User: The target is a Nostocales protein described as a catechol 2,3-dioxygenase or other lactoylglutathione lyase family enzyme.

Target sequence: MKLDAVHHIQVTYPLEVEDAMLFFYSKVLGLTEIPRPEVIKNDSGAWYKLGDIELHISTEKNTNNQGSRRHYCFQVDNLNAFEEHLKRHRVEIIPDQRPLPGCVRFFLRDPGGNRIEIAEFVKKTFVQLPTEELLLERHSVKLS

Starting minibinder: GPDDDPDDPYSLAGRQRRREERWPEAVALNLAVMAENYLDHLRQTPEYQRLMAAAGGDGEARAAIEQRFAEQAQELVSDPGLVERWLAQ

This is the structural model for those sequences.
């Protein structure tokens, strides 16, 4: 038995910023809202499609998101273009102070104070070296 | 289908319609939160800390410093080029 995947993530915020959260995730981040089950369709918040998973936002009393280093990372194909888009929406860009090999990234906070990483990863061409005969013609090259 | 009916206030379409009517307020609220985030960053700068240390317990001086940086944060929200220059310090 094993964990198979992340099915969804849940992000919470204080009620007073709900309209800003809904705008932020739909228009600033550009996520598509999806329907919710009937039993909760009258609740605050919304559900969004995020690639192969869902992102859920909902109200929570007494959140303490601001200042926490807890975060999630959204992957983008072009970090510079996404940064310019965020700046047009007046989102503060928090620079990466600990660069990692294989990616470029920055951080931000949503209106509920939740920390978000935005990253572009070096695209890897998966090269499965063929059988032993091809390896002998070429030195093994790991491309990742 | 039931999610397509914009006259049902609880359908997806109905919720989206109500949100679109509130978008101007939502944009204003989003910008106000972004300005507060910039102000929090400004409060961590050496300039802010130096000015507050010099003001000490003088409440009028401290309020004036806070007002000055609050106005600067509002300008940063309105001028993304300024934000880039500030973050490069």
């Amino acid at each position: 038995m094993k964990l198979d995947a992340v099915h969804h993530i849940q992000v919470t915020y204080p009620l007073e910023v709900e309209d800003a959260m809904l705008f932020f995730y739909s228009k600033v981040l550009g996520l598509t809202e999806i329907p919710r089950p009937e039993v909760i369709k009258n609740d605050s918040g919304a559900w969004y499609k995020l690639g192969d998973i869902e992102l859920h936002i909902s109200t929570e009393k007494n959140t303490n998101n601001q200042g926490s280093r807890r975060h999630y990372c959204f992957q983008v194909d072009n970090l510079n273009a996404f940064e310019e888009h965020l700046k047009r929406h007046r989102v503060e860009i928090i620079p990466d102070q600990r660069p990692l090999p294989g990616c470029v990234r920055f951080f931000l906070r949503d209106p509920g104070g939740n920390r978000i990483e935005i990253a572009e990863f070096v695209k890897k061409t998966f090269v499965q070296l063929p059988t032993e005969e091809l390896l002998l013609e070429r030195h093994s090259v790991k491309l990742s | 289908g039931p999610d397509d009916d914009p006259d049902d206030p609880y359908s997806l379409a109905g919720r989206q319609r109500r949100r679109e009517e509130r978008w101007p307020e939502a944009v204003a609220l989003n910008l106000a939160v972004m300005a507060e985030n910039y102000l929090d960053h400004l409060r961590q700068t050496p300039e802010y800390q130096r000015l507050m240390a010099a003001a000490g317990g003088d409440g009028e001086a401290r309020a004036a410093i806070e007002q000055r940086f609050a106005e600067q944060a509002q300008e940063l929200v309105s001028d993304p080029g300024l934000v880039e220059r500030w973050l490069a310090q």

Model: All structures and outcomes here are computed predictions, plausible but not verified by measurement.

User: The binder's Arg22 forms a salt bridge with target Asp19, and its Asp79 grazes target Arg90. I'm curious whether Arg22Met with Asp79Pro leaves the target bound more firmly.

Model: No, less firmly, the predictions say. No reliable pose emerges, so the new contacts are unknown. Losing the salt bridge or stiffening the loop with proline could be responsible. The starting sequence remains the working design.

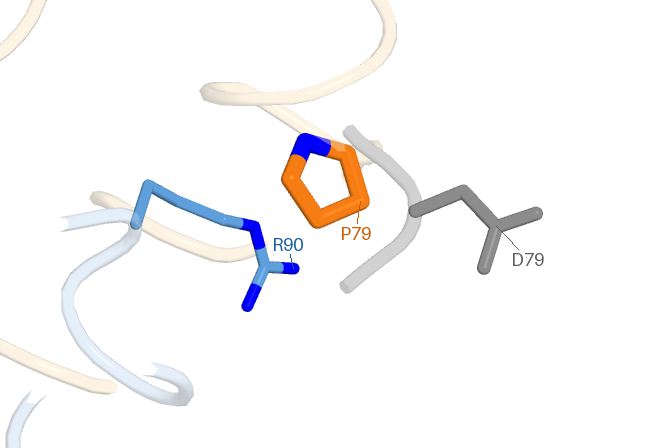
Asp79Pro overlaid on the earlier pose near target Arg90, with the old side chain gray, the new one orange and target residues blue. In every panel, a dashed line is a polar contact in that particular model; the text counts only contacts that most of the models share.

User: Leu29, in the binder's first helix, rests against target Val17 and Ala20. Does Leu29Val leave affinity intact?

Model: No, predicted affinity drops, and the binder cannot be placed with confidence. Valine is shorter and less suited to helices, so it may fill this nonpolar patch poorly.

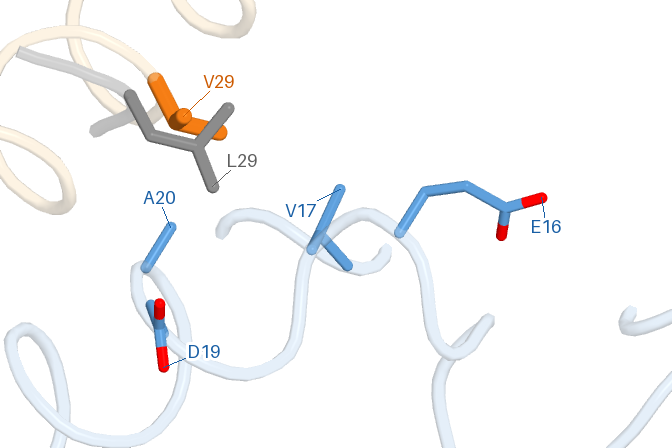
Leu29Val with target Glu16, Val17, Asp19 and Ala20.

User: Binder His41 touches and hydrogen-bonds to target Glu92. Could His41Arg cost some grip?

Model: No, the modelled grip tightens, and Arg41 joins the working design. It lies against Glu92 and forms a salt bridge, probably helping because arginine holds a positive charge more reliably than histidine. Elsewhere, binder Leu82 meets target His89, while binder Leu31 leaves target Arg90.

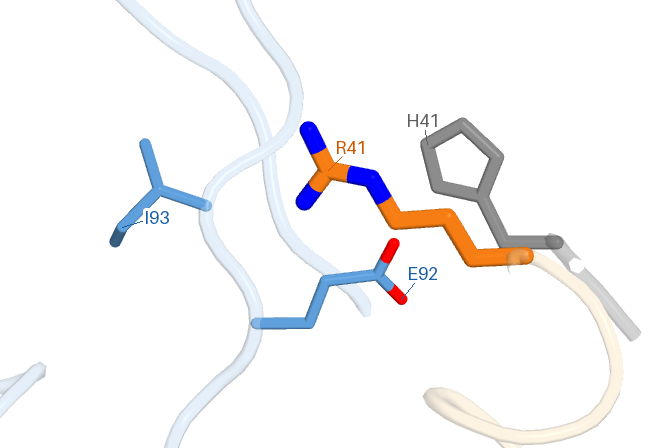
His41Arg with target Glu92 and Ile93.

User: Binder Asp8, in a loop, now has no steady target contact. Might Asp8Glu make this a weaker binder?

Model: Not weaker, just equivalent in the predictions. Glutamate keeps the charge and finds no lasting partner despite its extra reach. Asp8 stays.

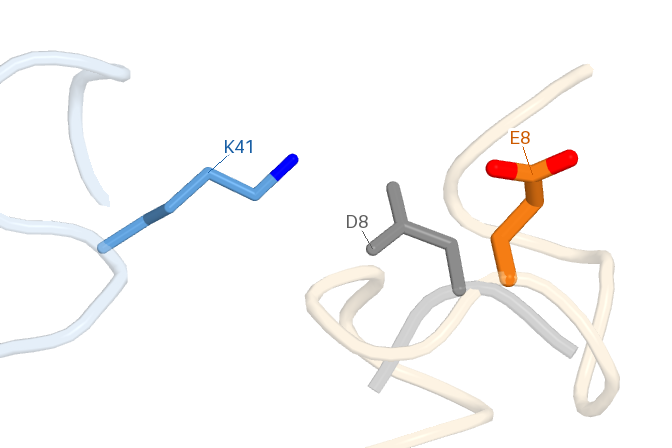
Asp8Glu with target Lys41.

User: Binder Met34 lies against the target loop at Arg90 and Val91. Is the target held more firmly with Met34Gln?

Model: Yes, more firmly, as modelled, and the change is kept. Glutamine preserves both contacts and hydrogen-bonds to the backbone of target Glu92, suggesting that this loop welcomes a polar group. Binder Leu31 regains target Arg90, while binder Asn30 loses target Phe23.

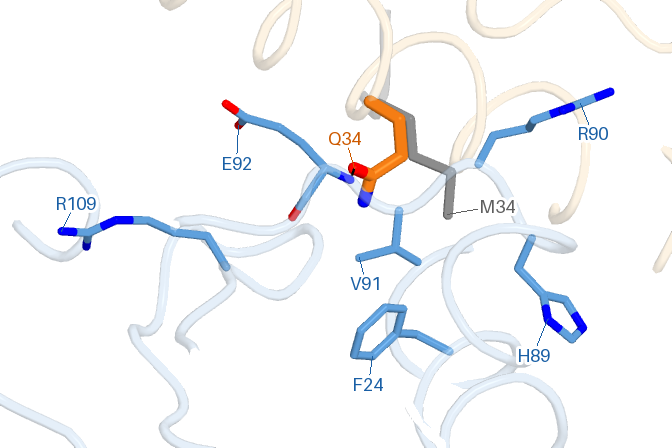
Met34Gln with target Arg90, Val91, Glu92 and their neighbors.

User: The binder's terminal Gln89 has no regular partner on the target. Does Gln89Asp leave affinity intact?

Model: Yes, computed affinity is intact. Aspartate makes no steady contact either, which likely explains why its charge matters little. Gln89 stays.

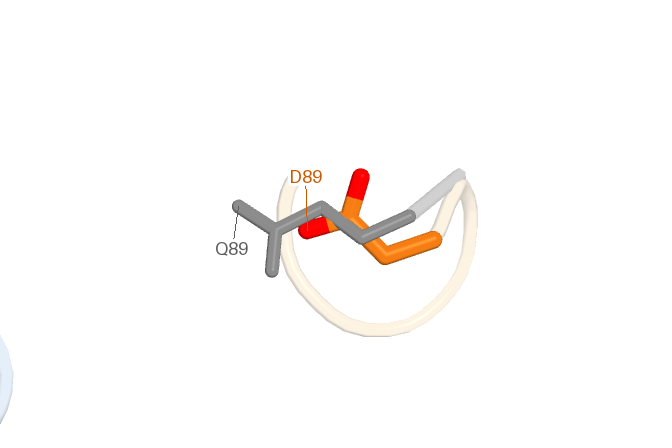
Gln89Asp, with no target residue close enough to draw.

User: Binder Arg41 has its salt bridge to target Glu92. Could Arg41Ile loosen the grip?

Model: Yes, the predicted grip loosens, so Arg41 stays. Isoleucine still touches Glu92 but cannot pair with its charge, supporting the idea that the salt bridge matters.

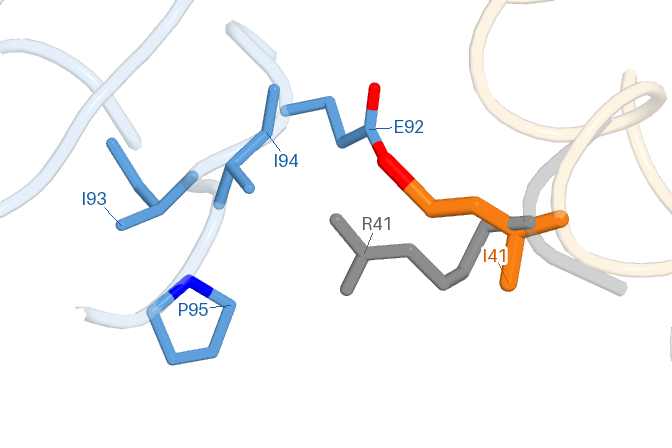
Arg41Ile with target Glu92, Ile93, Ile94 and Pro95.

User: Binder Asp79 now leans on target Arg90 and forms a salt bridge with it. I wonder whether Asp79Ser makes a weaker binder.

Model: Not weaker; it is expected to be equivalent. Serine hydrogen-bonds to Arg90, which may make up for the lost charge pair. The working design keeps Asp79.

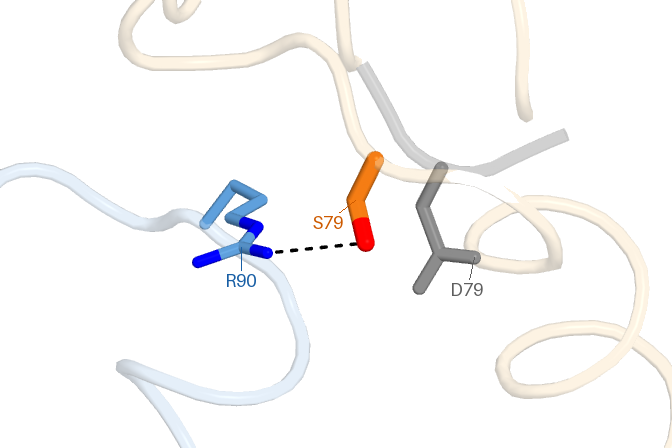
Asp79Ser with target Arg90.

User: Binder Trp23 covers Leu22, Phe23 and Lys27 on a target helix, while binder Asp79 pairs with target Arg90. Does Trp23Ile with Asp79Trp bind more firmly?

Model: No, less firmly in the predictions, and neither is kept. Ile23 has no steady contact, while Trp79 lies against target Arg88 and Arg90 without a salt bridge. Binder Leu12 also loses target Ile34 and Pro35. Removing the broad ring at position 23 is a plausible cause, though the pairing leaves that open.

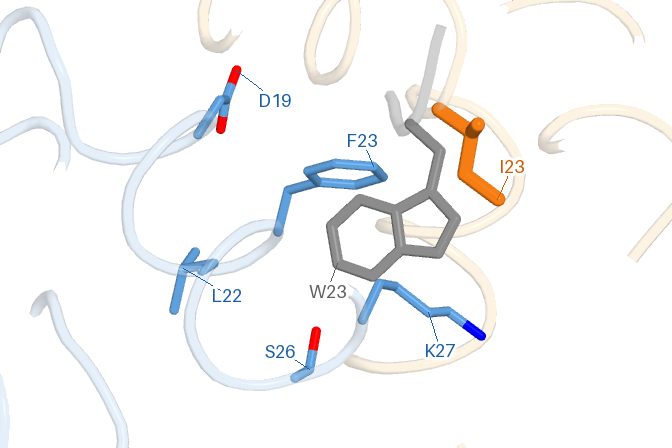
Trp23Ile with target Asp19, Leu22, Phe23, Ser26 and Lys27.

User: Leu76, in the binder's third helix, only brushes target Arg90. Does affinity survive Leu76Gln?

Model: Yes, modelled affinity is intact. Glutamine also just skims Arg90, so neither side chain seems to contribute much. Leu76 stays.

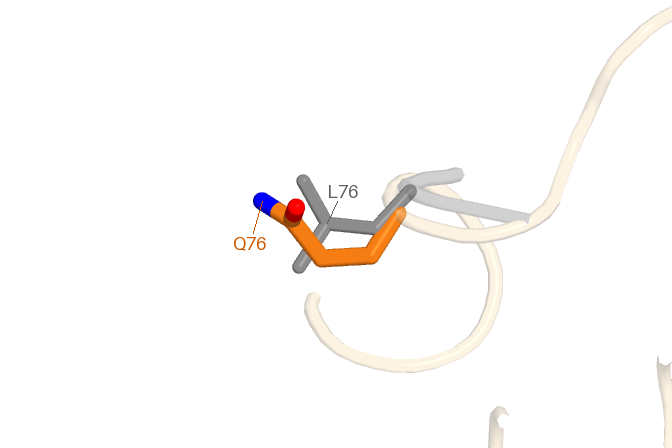
Leu76Gln, with no target residue near enough to show.

User: Trp86, in the binder's fourth helix, touches target Phe23 and His89 and hydrogen-bonds to the latter. Could Trp86Ile cost some grip?

Model: No, the predicted grip tightens greatly, and Ile86 is carried forward. It touches both residues without the hydrogen bond. Elsewhere, binder Gln34 bonds to the backbone of target Arg109, binder Arg41 reaches target Ile94, and the backbone of binder Leu76 bonds to target Arg90. The smaller side chain may let the whole binder settle better.

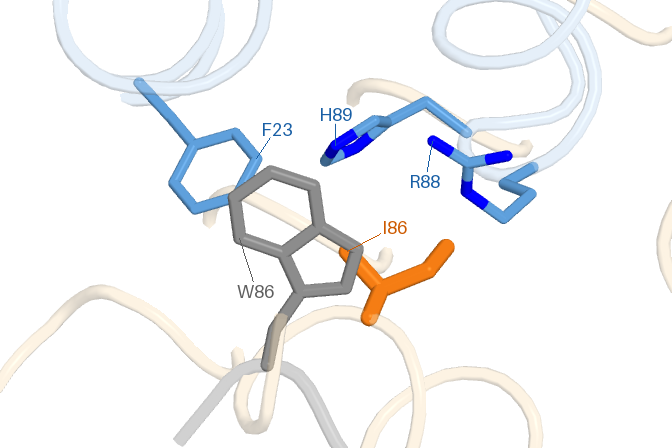
Trp86Ile with target Phe23, Arg88 and His89, the old binder overlaid on the new pose.

User: Binder Ala26 sits against target Asp19. Binder Gln89 now touches target His89 and bonds to the backbone of target Arg88. Would Ala26Asn with Gln89Asp make a weaker binder?

Model: Yes, a far weaker one by prediction, so both are dropped. Asn26 touches target Asp19 and Phe23, and Asp89 forms a salt bridge with target Arg88, but the first helix loses hydrogen bonds to target Glu33 and Gly45. Crowding by asparagine is plausible. However, Gln89Asp was harmless only when that position made no steady contact, so it may share the blame.

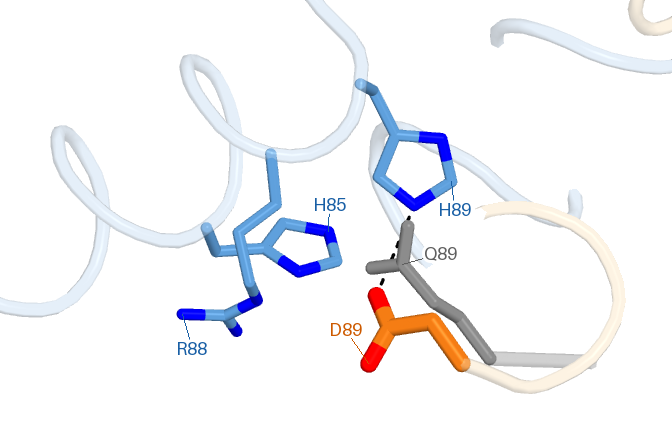
Gln89Asp with target His85, Arg88 and His89.

User: Binder Val33 touches target Pro111. Binder Gln34 contacts target Arg90 and Val91 and bonds to the backbones of Glu92 and Arg109. I'm curious whether Val33Phe with Gln34Trp holds more firmly.

Model: No, just as firmly, as computed, and neither is adopted. Phe33 spreads over target Arg109, Asp110 and Pro111. Trp34 adds target Phe24 and trades the Glu92 bond for packing, while binder Leu29 loses target Val17. The gains and losses may cancel.

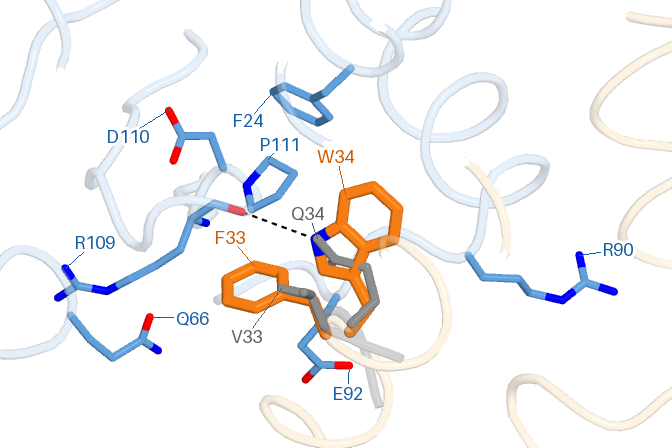
Gln34Trp and Val33Phe with target residues including Phe24, Glu92, Arg109 and Pro111.

User: Binder Asp3 rests on target Pro35, and binder Val33 on target Pro111. Does Asp3Glu with Val33Ala leave affinity intact?

Model: Predicted affinity actually increases, and both enter the working design. Each keeps its proline contact, and Glu3 adds a salt bridge to target Lys41. Binder Asn37 now bonds to the backbones of target Arg109 and Asp110, though binder Gln34 loses its bond to target Glu92. Glutamate's reach, a closer approach allowed by alanine, or both could explain the gain.

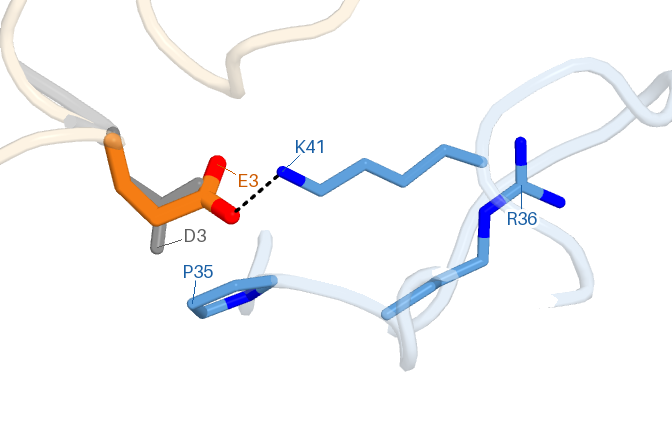
Asp3Glu with target Pro35, Arg36 and Lys41.

User: Binder Leu76 now lies against target Arg90 and bonds to it through its own backbone. Could Leu76Arg cost some grip?

Model: No, the modelled grip stays as before. Arginine keeps the backbone bond and forms a salt bridge with target Glu92, perhaps offset by packing lost elsewhere at target Ala20, Lys27 and Arg109. Leu76 stays.

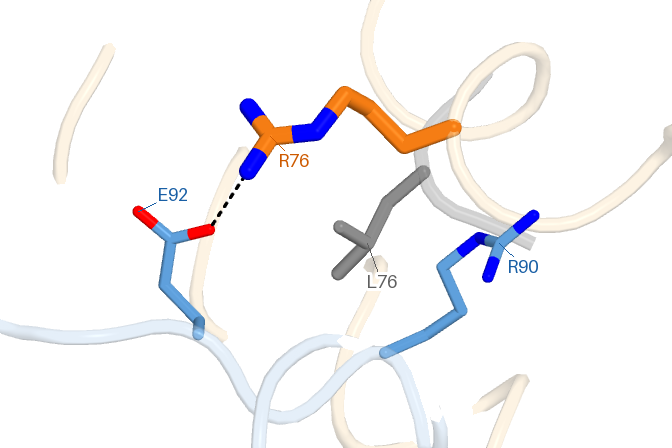
Leu76Arg with target Arg90 and Glu92.

User: Binder Val27 sits against target Phe23. I wonder whether Val27Tyr makes a weaker binder.

Model: Yes, much weaker in the predictions, so Val27 stays. Tyrosine still meets Phe23, but binder Gln34 and Asn37 lose bonds to the backbones of target Arg109 and Asp110, respectively. The bulky ring probably shifts the helix away from that site.

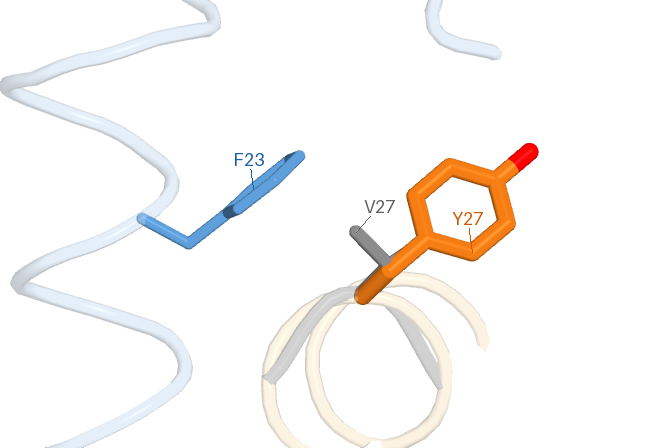
Val27Tyr with target Phe23.

User: Binder Val27 touches target Phe23, and binder Tyr38 touches target Glu92. Is the target bound more firmly after Val27Ile with Tyr38Val?

Model: No, less firmly, as modelled, and neither is kept. Both retain their partners, but binder Trp23 loses target Leu22, and hydrogen bonds to target His89 and Arg90 disappear. Added bulk at 27 or lost bulk at 38 may disturb the fit; the contacts cannot say which.

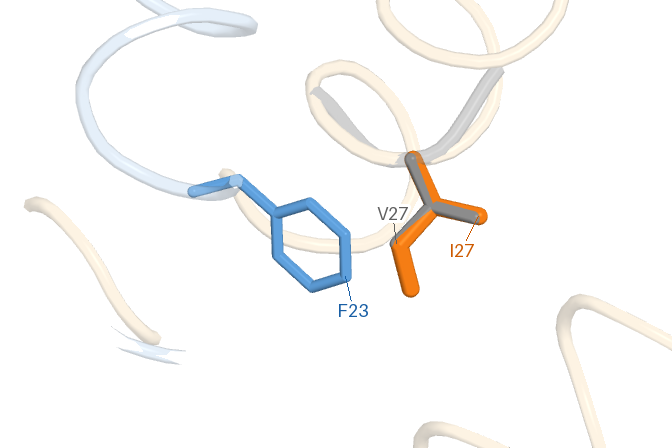
Val27Ile with target Phe23.

User: Binder Gln34 now touches target Val91 and bonds to the backbone of target Arg109. Does Gln34His leave affinity intact?

Model: Yes, expected affinity is intact. Histidine lacks that bond but nestles against target Phe24, Arg90 and Val91, which may compensate. Gln34 stays.

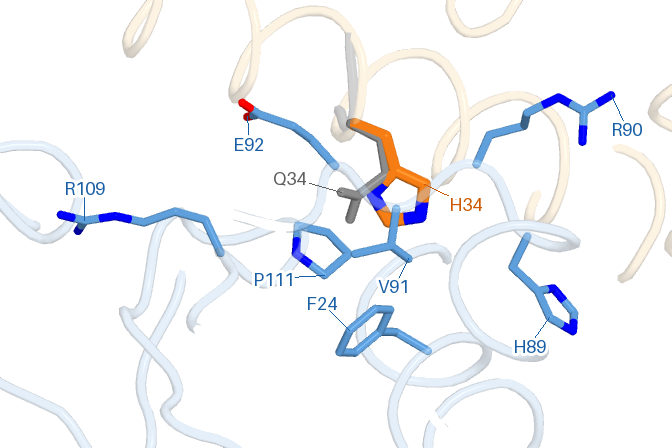
Gln34His with target residues including Phe24, Arg90, Val91 and Arg109.

User: Which design is best overall?

Model: The working design with Asp3Glu, Val33Ala, Met34Gln, His41Arg and Trp86Ile. It has a confidently modelled interface and is predicted to bind far better than the start.

Its sequence: GPEDDPDDPYSLAGRQRRREERWPEAVALNLAAQAENYLDRLRQTPEYQRLMAAAGGDGEARAAIEQRFAEQAQELVSDPGLVERILAQ

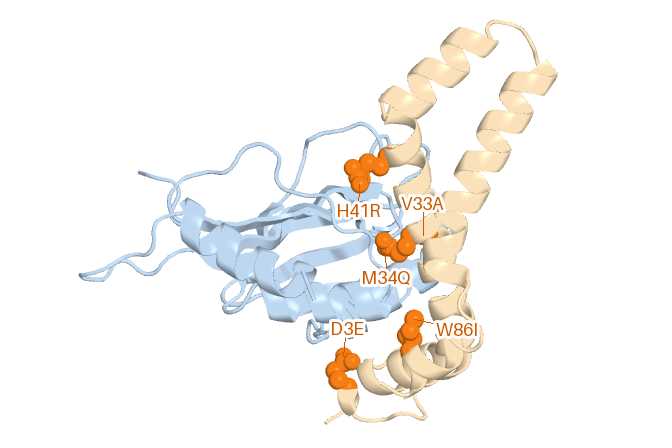
The whole final complex, target pale blue and binder pale orange, with side chains that differ from the start as orange spheres.

User: What does this target want from a binder?

Model: The predictions favor a closely fitting first helix. Binder Trp23, Ala26, Val27 and Leu29 cover the target from Val17 to Lys27, while binder Arg15 and Arg19 pair with target Glu33, and binder Arg22 with target Asp19. They also favor a positive charge at binder position 41 facing target Glu92, a side chain at 34 that packs while carrying a polar group, and compact isoleucine over tryptophan at 86. Glutamate at 3 and alanine at 33 are favored as a pair.

On the binder, they argue against a large ring at 27, shortening Leu29 and removing the charge at 41. Replacing Arg22, Trp23, Ala26 or Tyr38 looks risky, though that evidence comes only from paired changes. Extra contacts alone need not improve predicted binding, since gains at one site can come with losses at another.